# Reading an antibody interface with FliS, mutation by mutation

The target is FliS, a flagellar export chaperone from Bacillota: MNDPYKNYKDNSINTMTRGEQLILLLDKAVQRLTIVSLMMEDGNFTEAIINLNKTRDIFNYLMACLDKKFEFATDLLQLYSFINAEIVKAAGKKDKTAIDNLIPIVIELRDTWKEAEKLARINK

The starting binder is an antibody Fv: VH: EVKLVESGGGLVQPGGSLRLACATSGFYFQLYYMSWVRQPPGKALEWLGFIRSKSRGGTTEYSASVKGRFTISRDNSQSSLYLQMNTLRAEDSATYYCARTTFFLRRAFDYWGQGTLVTVSA VL: DIVMTQSPSSLAVSAGEKVTMNCKSSQSLFDSEFGIILLAWYQQKPGQSPKLLIYWASVRYSGVPDRFTGSGSGTDFALTISSVQAEDLAVYYCKQDYDLYTFGGGTKLEIK

Folding the sequences together gives this model.
Amino acid sequence: MNDPYKNYKDNSINTMTRGEQLILLLDKAVQRLTIVSLMMEDGNFTEAIINLNKTRDIFNYLMACLDKKFEFATDLLQLYSFINAEIVKAAGKKDKTAIDNLIPIVIELRDTWKEAEKLARINK
Amino acid sequence: EVKLVESGGGLVQPGGSLRLACATSGFYFQLYYMSWVRQPPGKALEWLGFIRSKSRGGTTEYSASVKGRFTISRDNSQSSLYLQMNTLRAEDSATYYCARTTFFLRRAFDYWGQGTLVTVSA
Amino acid sequence: DIVMTQSPSSLAVSAGEKVTMNCKSSQSLFDSEFGIILLAWYQQKPGQSPKLLIYWASVRYSGVPDRFTGSGSGTDFALTISSVQAEDLAVYYCKQDYDLYTFGGGTKLEIK
């Protein structure tokens, strides 16, 4: 499995909680999808596809790390799988609109985990 | 832009049936749980039931007040939610709303339709 | 079945005042797996559909003004409006999200 943290190699990652690391990965996914949208607008599909593959690596990692014992694990697994499937379709069709439609979904996911992690810290 | 629009309300006699629809747009409908909520005139909101996402098999849950009489269904190809109401009673008179359940673990209802009025009267 | 009780049923205040309304559940709404509290607040202005204000007891939904604050834990919850404005005229509902869904009876806020 590719290391999705390789571009964040410093001491701050090593001191982060698992929840903080998850949020970092989702934020990176948002950034990459945003850059892909700009690359597709400019016709740079080669670099767009490279960035889409890196985005898929994030969601593959999240699916692999998901503990299936949790009530919402099935919903998250299927959401991550849906995002990856849409990325594959958008890459094949060079479909900028499909990427633009995914960005809000990944933002909502990141923000949901961000608030859940904040509350988990306060309530534990 | 997320949009939910209910239709199919009207006047119906006790014991009758009515089918409501909720047309949706602006989101991936199949990913979301969807709820029906009603509000009798001047009274509180009452949750009626929900239908799970396509990936969860589109299974349903109902409140005790309507279980056995109401059926929720969805058509993911038409991005539409339905409520079949049978054996209607005067106490079923209300404005009926569809609502989108936020996906993931939030569970709150983030978008609502405008509502459609059902009046059950002899 | 989880029973949700809101109080008061109605209140009237002047613009600029602070108001607090309460919601009580018949059992804890805390989800220990995720450390979240499965309670939401909704605002319903006259003639309008409900709108989500707060989820997880204390998290403001997108676009909700800072004057709205949700608080509480266990079975006792509150919605506070720090400086009530004329547009806050509404009925406010709490809803438990823990075991299916149940709304409270509502609190009607009037502006003098």

The site spans a helical stretch of FliS from Thr74 to Glu86, another from Ala98 to Asn123, and the loop holding Phe70, Glu71 and Phe72. It mixes hydrophobic side chains with acidic ones.

Binder residues carry H: or L: for the heavy or light chain, target residues have no prefix, and numbering is sequential along each chain. All structures and effects on binding here are computed, not measured.

## H:L105F/L:D31Y

In CDR-H3, H:Leu105 rests against Phe72, while L:Asp31 in CDR-L1 sits near the like-charged Glu71. Should this pair of mutations be avoided?

No, it boosts predicted binding and becomes the best design so far. H:Phe105 reaches Phe70, Phe72, Thr112 and Trp113, and L:Tyr31 hydrogen bonds to Glu71. Fuller packing and relief of charge repulsion could both contribute.

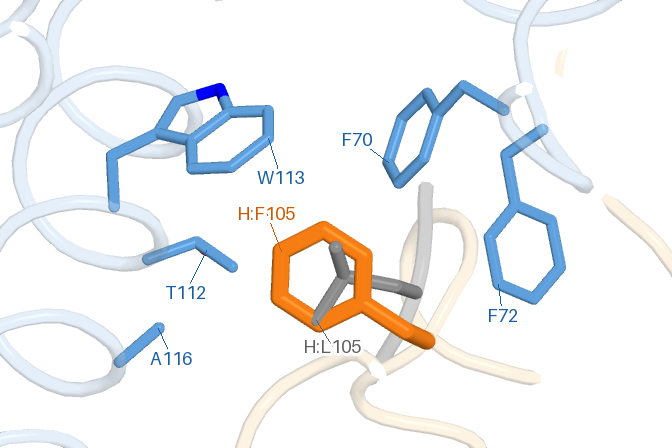
H:L105F beside Phe70, Phe72, Thr112 and Trp113, with the old side chain gray, the new one orange and the target blue. Here and below, any dashes link polar atoms that lie close in one sampled model; the text counts only contacts that most of the models share.

## H:R56K

H:Arg56 in CDR-H2 packs against Asp75 and forms a salt bridge with it. Would lysine be worth adopting?

Not especially: predicted binding barely changes, and arginine stays. Lysine keeps the packing without the salt bridge, suggesting that this particular bridge is dispensable.

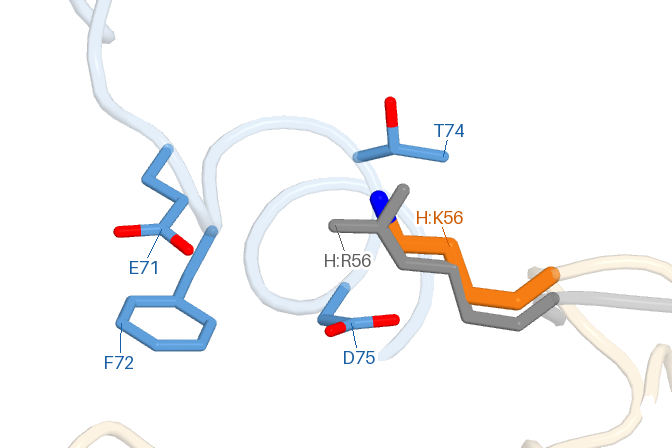
H:R56K near Thr74 and Asp75.

## H:S55T/L:W56F

H:Ser55 in CDR-H2 touches Gln78, and L:Trp56 in CDR-L2 lies across Thr112, Glu115, Ala116 and Leu119. Does changing both reduce binding?

Yes, predicted binding falls sharply, and the pair is dropped. The complex can no longer be modelled with confidence. A smaller ring may cover the helix poorly, but the threonine could share the blame.

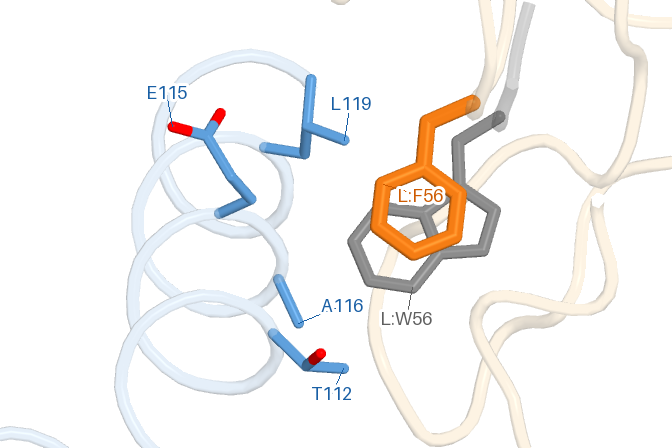
L:W56F with Thr112, Glu115, Ala116 and Leu119.

## L:F30L/L:Y31D

In CDR-L1, L:Phe30 leans on Asn123 and L:Tyr31 hydrogen bonds to Glu71. How does replacing both rate?

Harmful, by the prediction, so both aromatics stay. Neither new residue holds a steady contact with FliS. Returning an acid to the neighborhood of Glu71 is a plausible cost, as is losing the phenylalanine's packing.

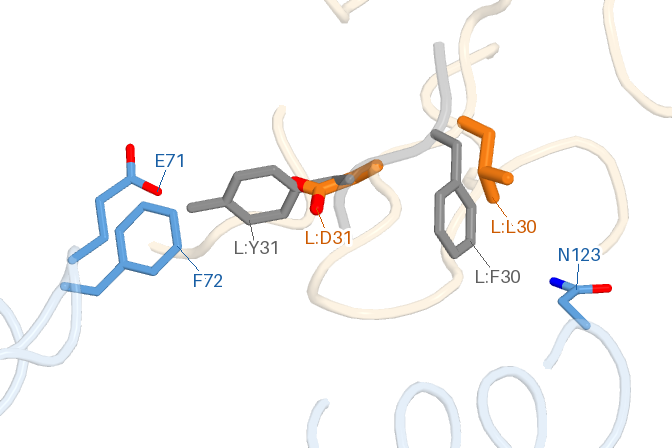
L:F30L/L:Y31D with Glu71, Phe72 and Asn123.

## H:S53Y/L:Y55K

H:Ser53 in CDR-H2 only grazes Asp75, as the framework residue L:Tyr55 does Glu115. Would these mutations be expected to raise or lower binding?

Lower it, and by a lot, so neither is kept. H:Tyr53 hydrogen bonds to Asp75 and packs against Gln78, but L:Lys55 finds no stable partner, and H:Arg106 loses its salt bridge to Glu108. Either mutation might disturb neighboring residues enough to outweigh the new contacts.

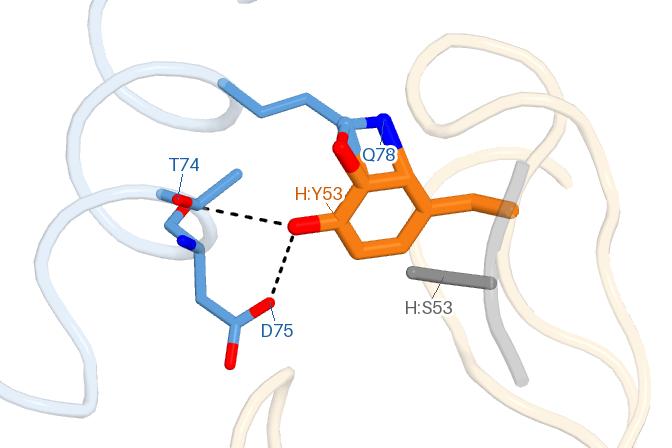
H:S53Y near Thr74, Asp75 and Gln78.

## L:W56G

This variant removes only the indole of L:Trp56, which covers the helix from Thr112 to Leu119. Does that make a weaker binder?

Yes, a much weaker one in the prediction, and it is discarded. No reliable binding pose emerges. With nothing else changed, this points to the tryptophan as an anchor, probably through the broad surface it buries.

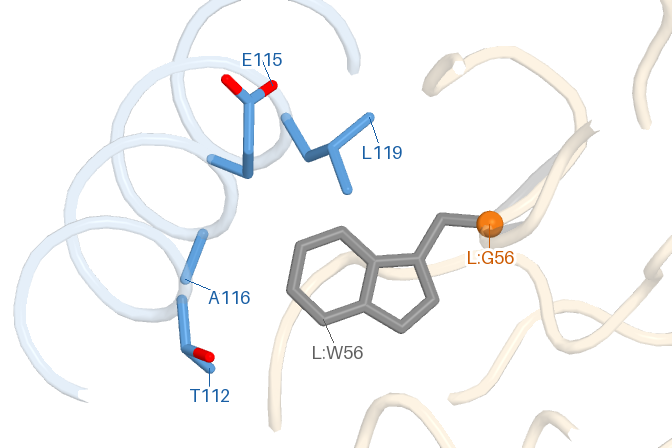
L:W56G facing Thr112, Glu115, Ala116 and Leu119.

## H:R56I/L:W56E

H:Arg56 pairs with Asp75, and L:Trp56 lies against the helix bearing Glu115. Should this double mutation be avoided?

Yes, predicted binding drops steeply and the pose is uncertain, so it is set aside. Losing the tryptophan could suffice, and glutamate may also repel Glu115. The isoleucine's own effect is unknown.

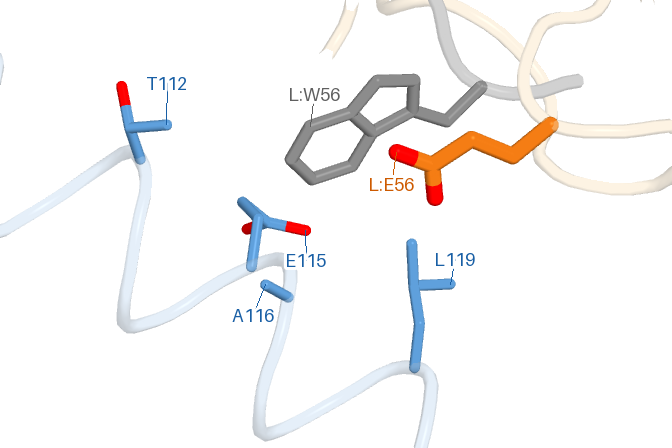
L:W56E with Thr112, Glu115, Ala116 and Leu119.

## L:G35Y

L:Gly35 in CDR-L1 makes a backbone hydrogen bond to Asn123. Would a tyrosine here be worth keeping?

Yes, predicted binding improves, making this the best design so far. The hydrogen bond survives, and the ring settles against Ala120, Asn123 and Lys124. It appears to use surface at the helix's end that glycine leaves uncovered.

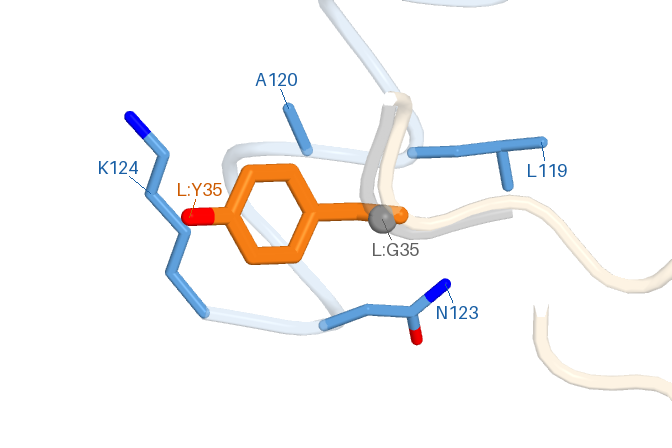
L:G35Y near Ala120, Asn123 and Lys124.

## H:R56K with L:Tyr35 in place

H:Arg56 still forms its salt bridge with Asp75. Does lysine reduce binding in this background?

No, predicted binding holds, though arginine is retained. Lysine again touches Asp75 without bridging to it. A long, positive side chain may be enough here.

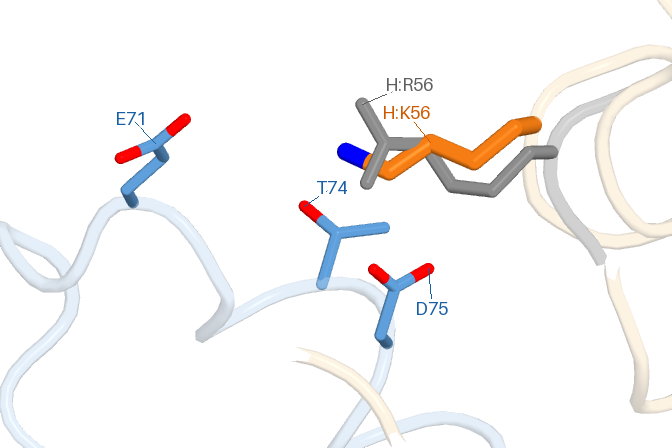
H:R56K with Glu71, Thr74 and Asp75.

## H:S53T/H:S55G

H:Ser53 now has no consistent contact with FliS, while H:Ser55 packs against Gln78. How do these CDR-H2 mutations rate?

Beneficial, the prediction says, and they join the best design so far. H:Thr53 hydrogen bonds to Gln78, while H:Gly55 just brushes Thr74 and Gln78. Elsewhere, H:Tyr33 gains a hydrogen bond to Asp75, and H:Phe104 touches Trp113. Together, the mutations may seat the loop better against this polar patch.

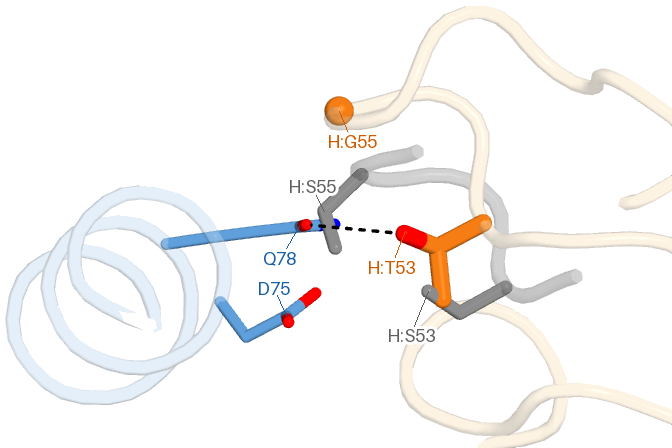
H:S53T/H:S55G beside Asp75 and Gln78.

## H:G55S/L:Y35L

H:Gly55 skims Thr74 and Gln78, and L:Tyr35 covers Ala120, Asn123 and Lys124. Would this pair be expected to raise or lower binding?

Lower it, most likely, so it is not carried forward. Serine packs against Gln78, but the hydrogen bonds from H:Thr53 and H:Tyr33 disappear. Leucine keeps the backbone bond to Asn123 yet packs only against Ala120. Either set of losses could account for the decline.

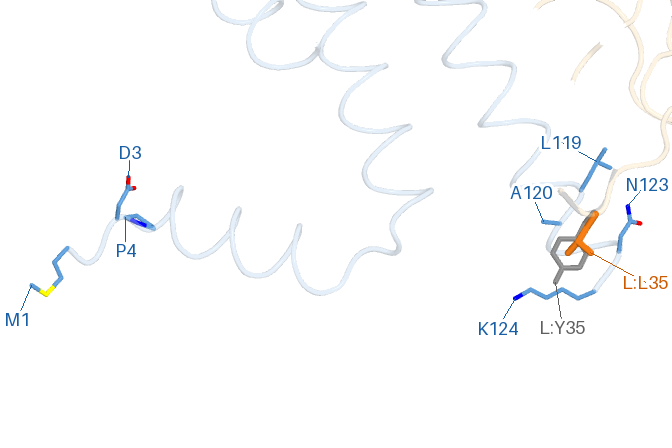
L:Y35L near Ala120, Asn123 and Lys124.

## H:F103H

H:Phe103 in CDR-H3 contacts Leu79 and Glu108. Does histidine make a weaker binder?

Not weaker, just about equivalent in the prediction, and phenylalanine stays. Histidine makes no lasting contact, while H:Arg107 and L:Tyr31 pick up Phe72. Either the original packing matters little or these gains offset its loss.

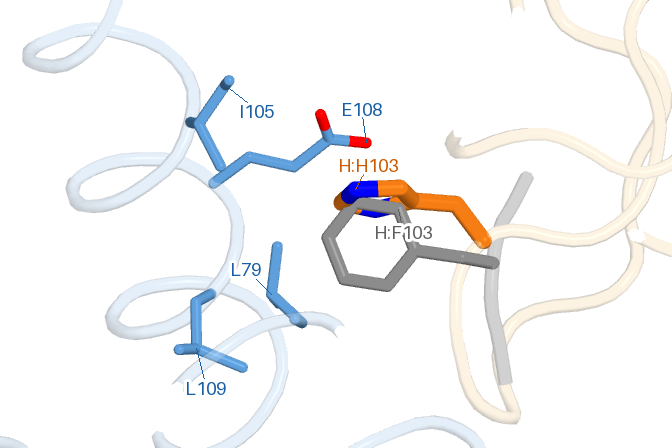
H:F103H with Leu79, Ile105, Glu108 and Leu109.

## H:F105I

H:Phe105 now lies among Phe72, Thr112, Trp113 and Ala116. Should isoleucine be avoided?

Not necessarily: it is predicted to be neutral, though it is not adopted. Isoleucine retains only Phe72 and Thr112, so this hydrophobic spot does not seem to demand a ring.

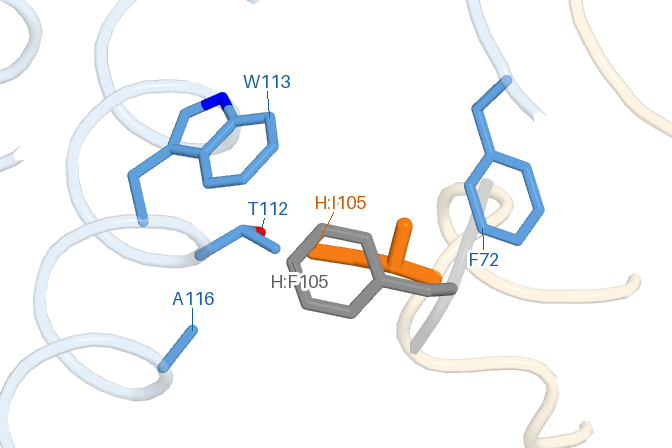
H:F105I among Phe72, Thr112, Trp113 and Ala116.

## H:F104V/L:Y35R

H:Phe104 in CDR-H3 touches Phe72, Leu109 and Trp113, while L:Tyr35 rests on Ala120, Asn123 and Lys124. Would this pair be worth adopting?

Not especially, since predicted binding hardly moves, and the design stays as it is. Valine keeps only Phe72, but H:Phe103 takes up Leu109. Arginine preserves the backbone bond and packs against Ala120 and Asn123, its long chain perhaps standing in for the ring.

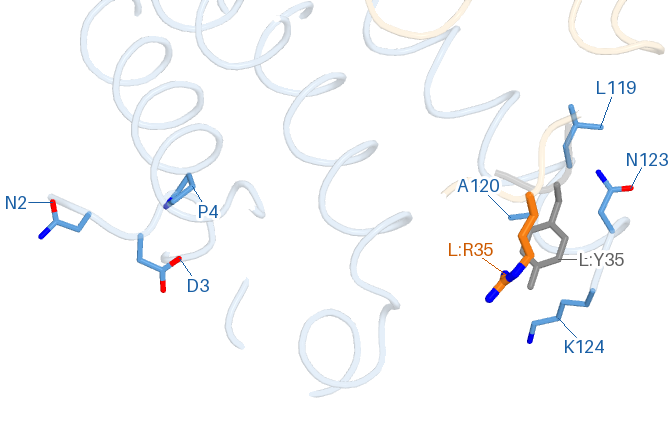
L:Y35R near Ala120, Asn123 and Lys124.

## H:R107W

H:Arg107 in CDR-H3 forms a salt bridge with Glu71. Does tryptophan reduce binding?

No, predicted binding stays level, and arginine remains. Tryptophan packs against Phe72 instead, apparently trading a charge pair for aromatic contact of similar value.

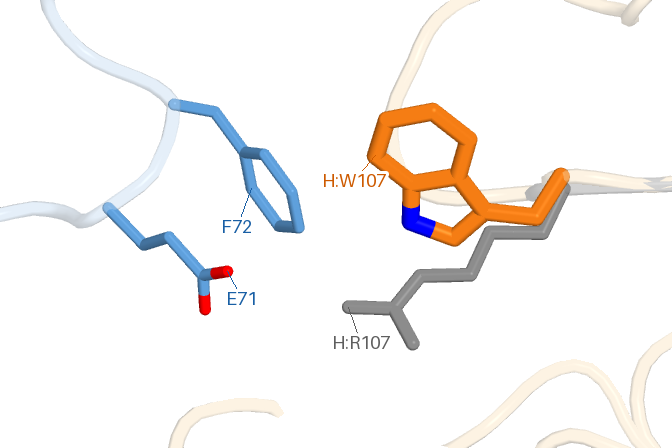
H:R107W beside Glu71 and Phe72.

## L:F34I

L:Phe34 in CDR-L1 sits against Phe70, Phe72 and Trp113. How does isoleucine rate here?

Beneficial, in the prediction, and it is kept. Isoleucine holds Phe72 and Trp113 but gives up Phe70. L:Tyr31 gains Phe72, and H:Phe104 shifts from Leu109 and Trp113 to Asp75. The contacts alone don't explain the improvement.

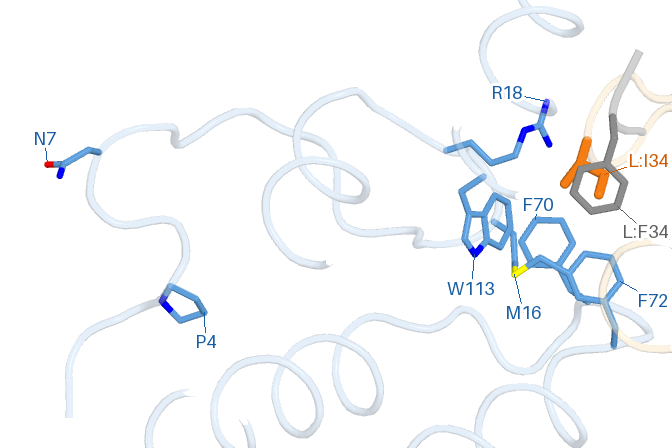
L:F34I with Phe70, Phe72 and Trp113.

## What FliS wants from a binder

The best design overall carries H:S53T/H:S55G/H:L105F/L:D31Y/L:F34I/L:G35Y. It has a confidently modelled interface and is predicted to bind far better than the starting antibody.

Its sequence is: VH: EVKLVESGGGLVQPGGSLRLACATSGFYFQLYYMSWVRQPPGKALEWLGFIRTKGRGGTTEYSASVKGRFTISRDNSQSSLYLQMNTLRAEDSATYYCARTTFFFRRAFDYWGQGTLVTVSA VL: DIVMTQSPSSLAVSAGEKVTMNCKSSQSLFYSEIYIILLAWYQQKPGQSPKLLIYWASVRYSGVPDRFTGSGSGTDFALTISSVQAEDLAVYYCKQDYDLYTFGGGTKLEIK

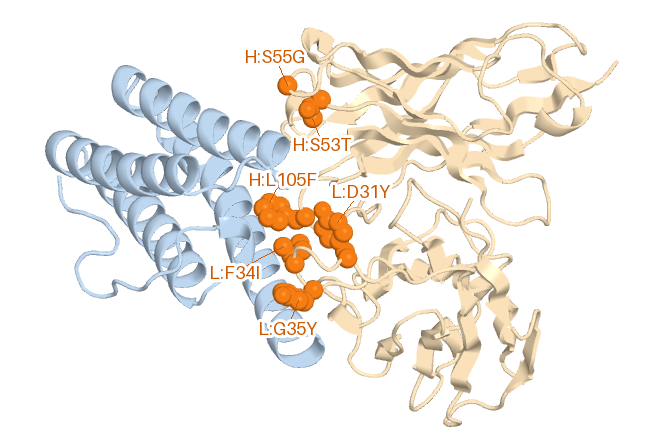
The whole final complex, with FliS pale blue, the binder pale orange and the side chains that differ from the start as orange spheres.

Above all, the predictions favor keeping L:Trp56 across Thr112, Glu115, Ala116 and Leu119. Around Phe72 and Trp113 they favor hydrophobic side chains, though not necessarily rings: isoleucine beats phenylalanine at L:34 and matches it at H:105. At L:35, they favor a large side chain that reaches Ala120 and Asn123 while preserving the backbone hydrogen bond.

On the polar side, they favor H:Thr53 together with H:Gly55 against Gln78, and L:Tyr31 as a hydrogen bond donor to Glu71, although these gains all come from paired mutations. Arginine or lysine serves at H:56, and H:103 and H:107 tolerate the substitutions tried. H:Tyr28 and H:Leu31 on Phe82, and H:Arg106 on Glu108, also contribute contacts but remain untested.

The predictions weigh most heavily against replacing L:Trp56 and against H:S53Y/L:Y55K. More tentatively, they discourage putting acidic side chains beside Glu71 or Glu115.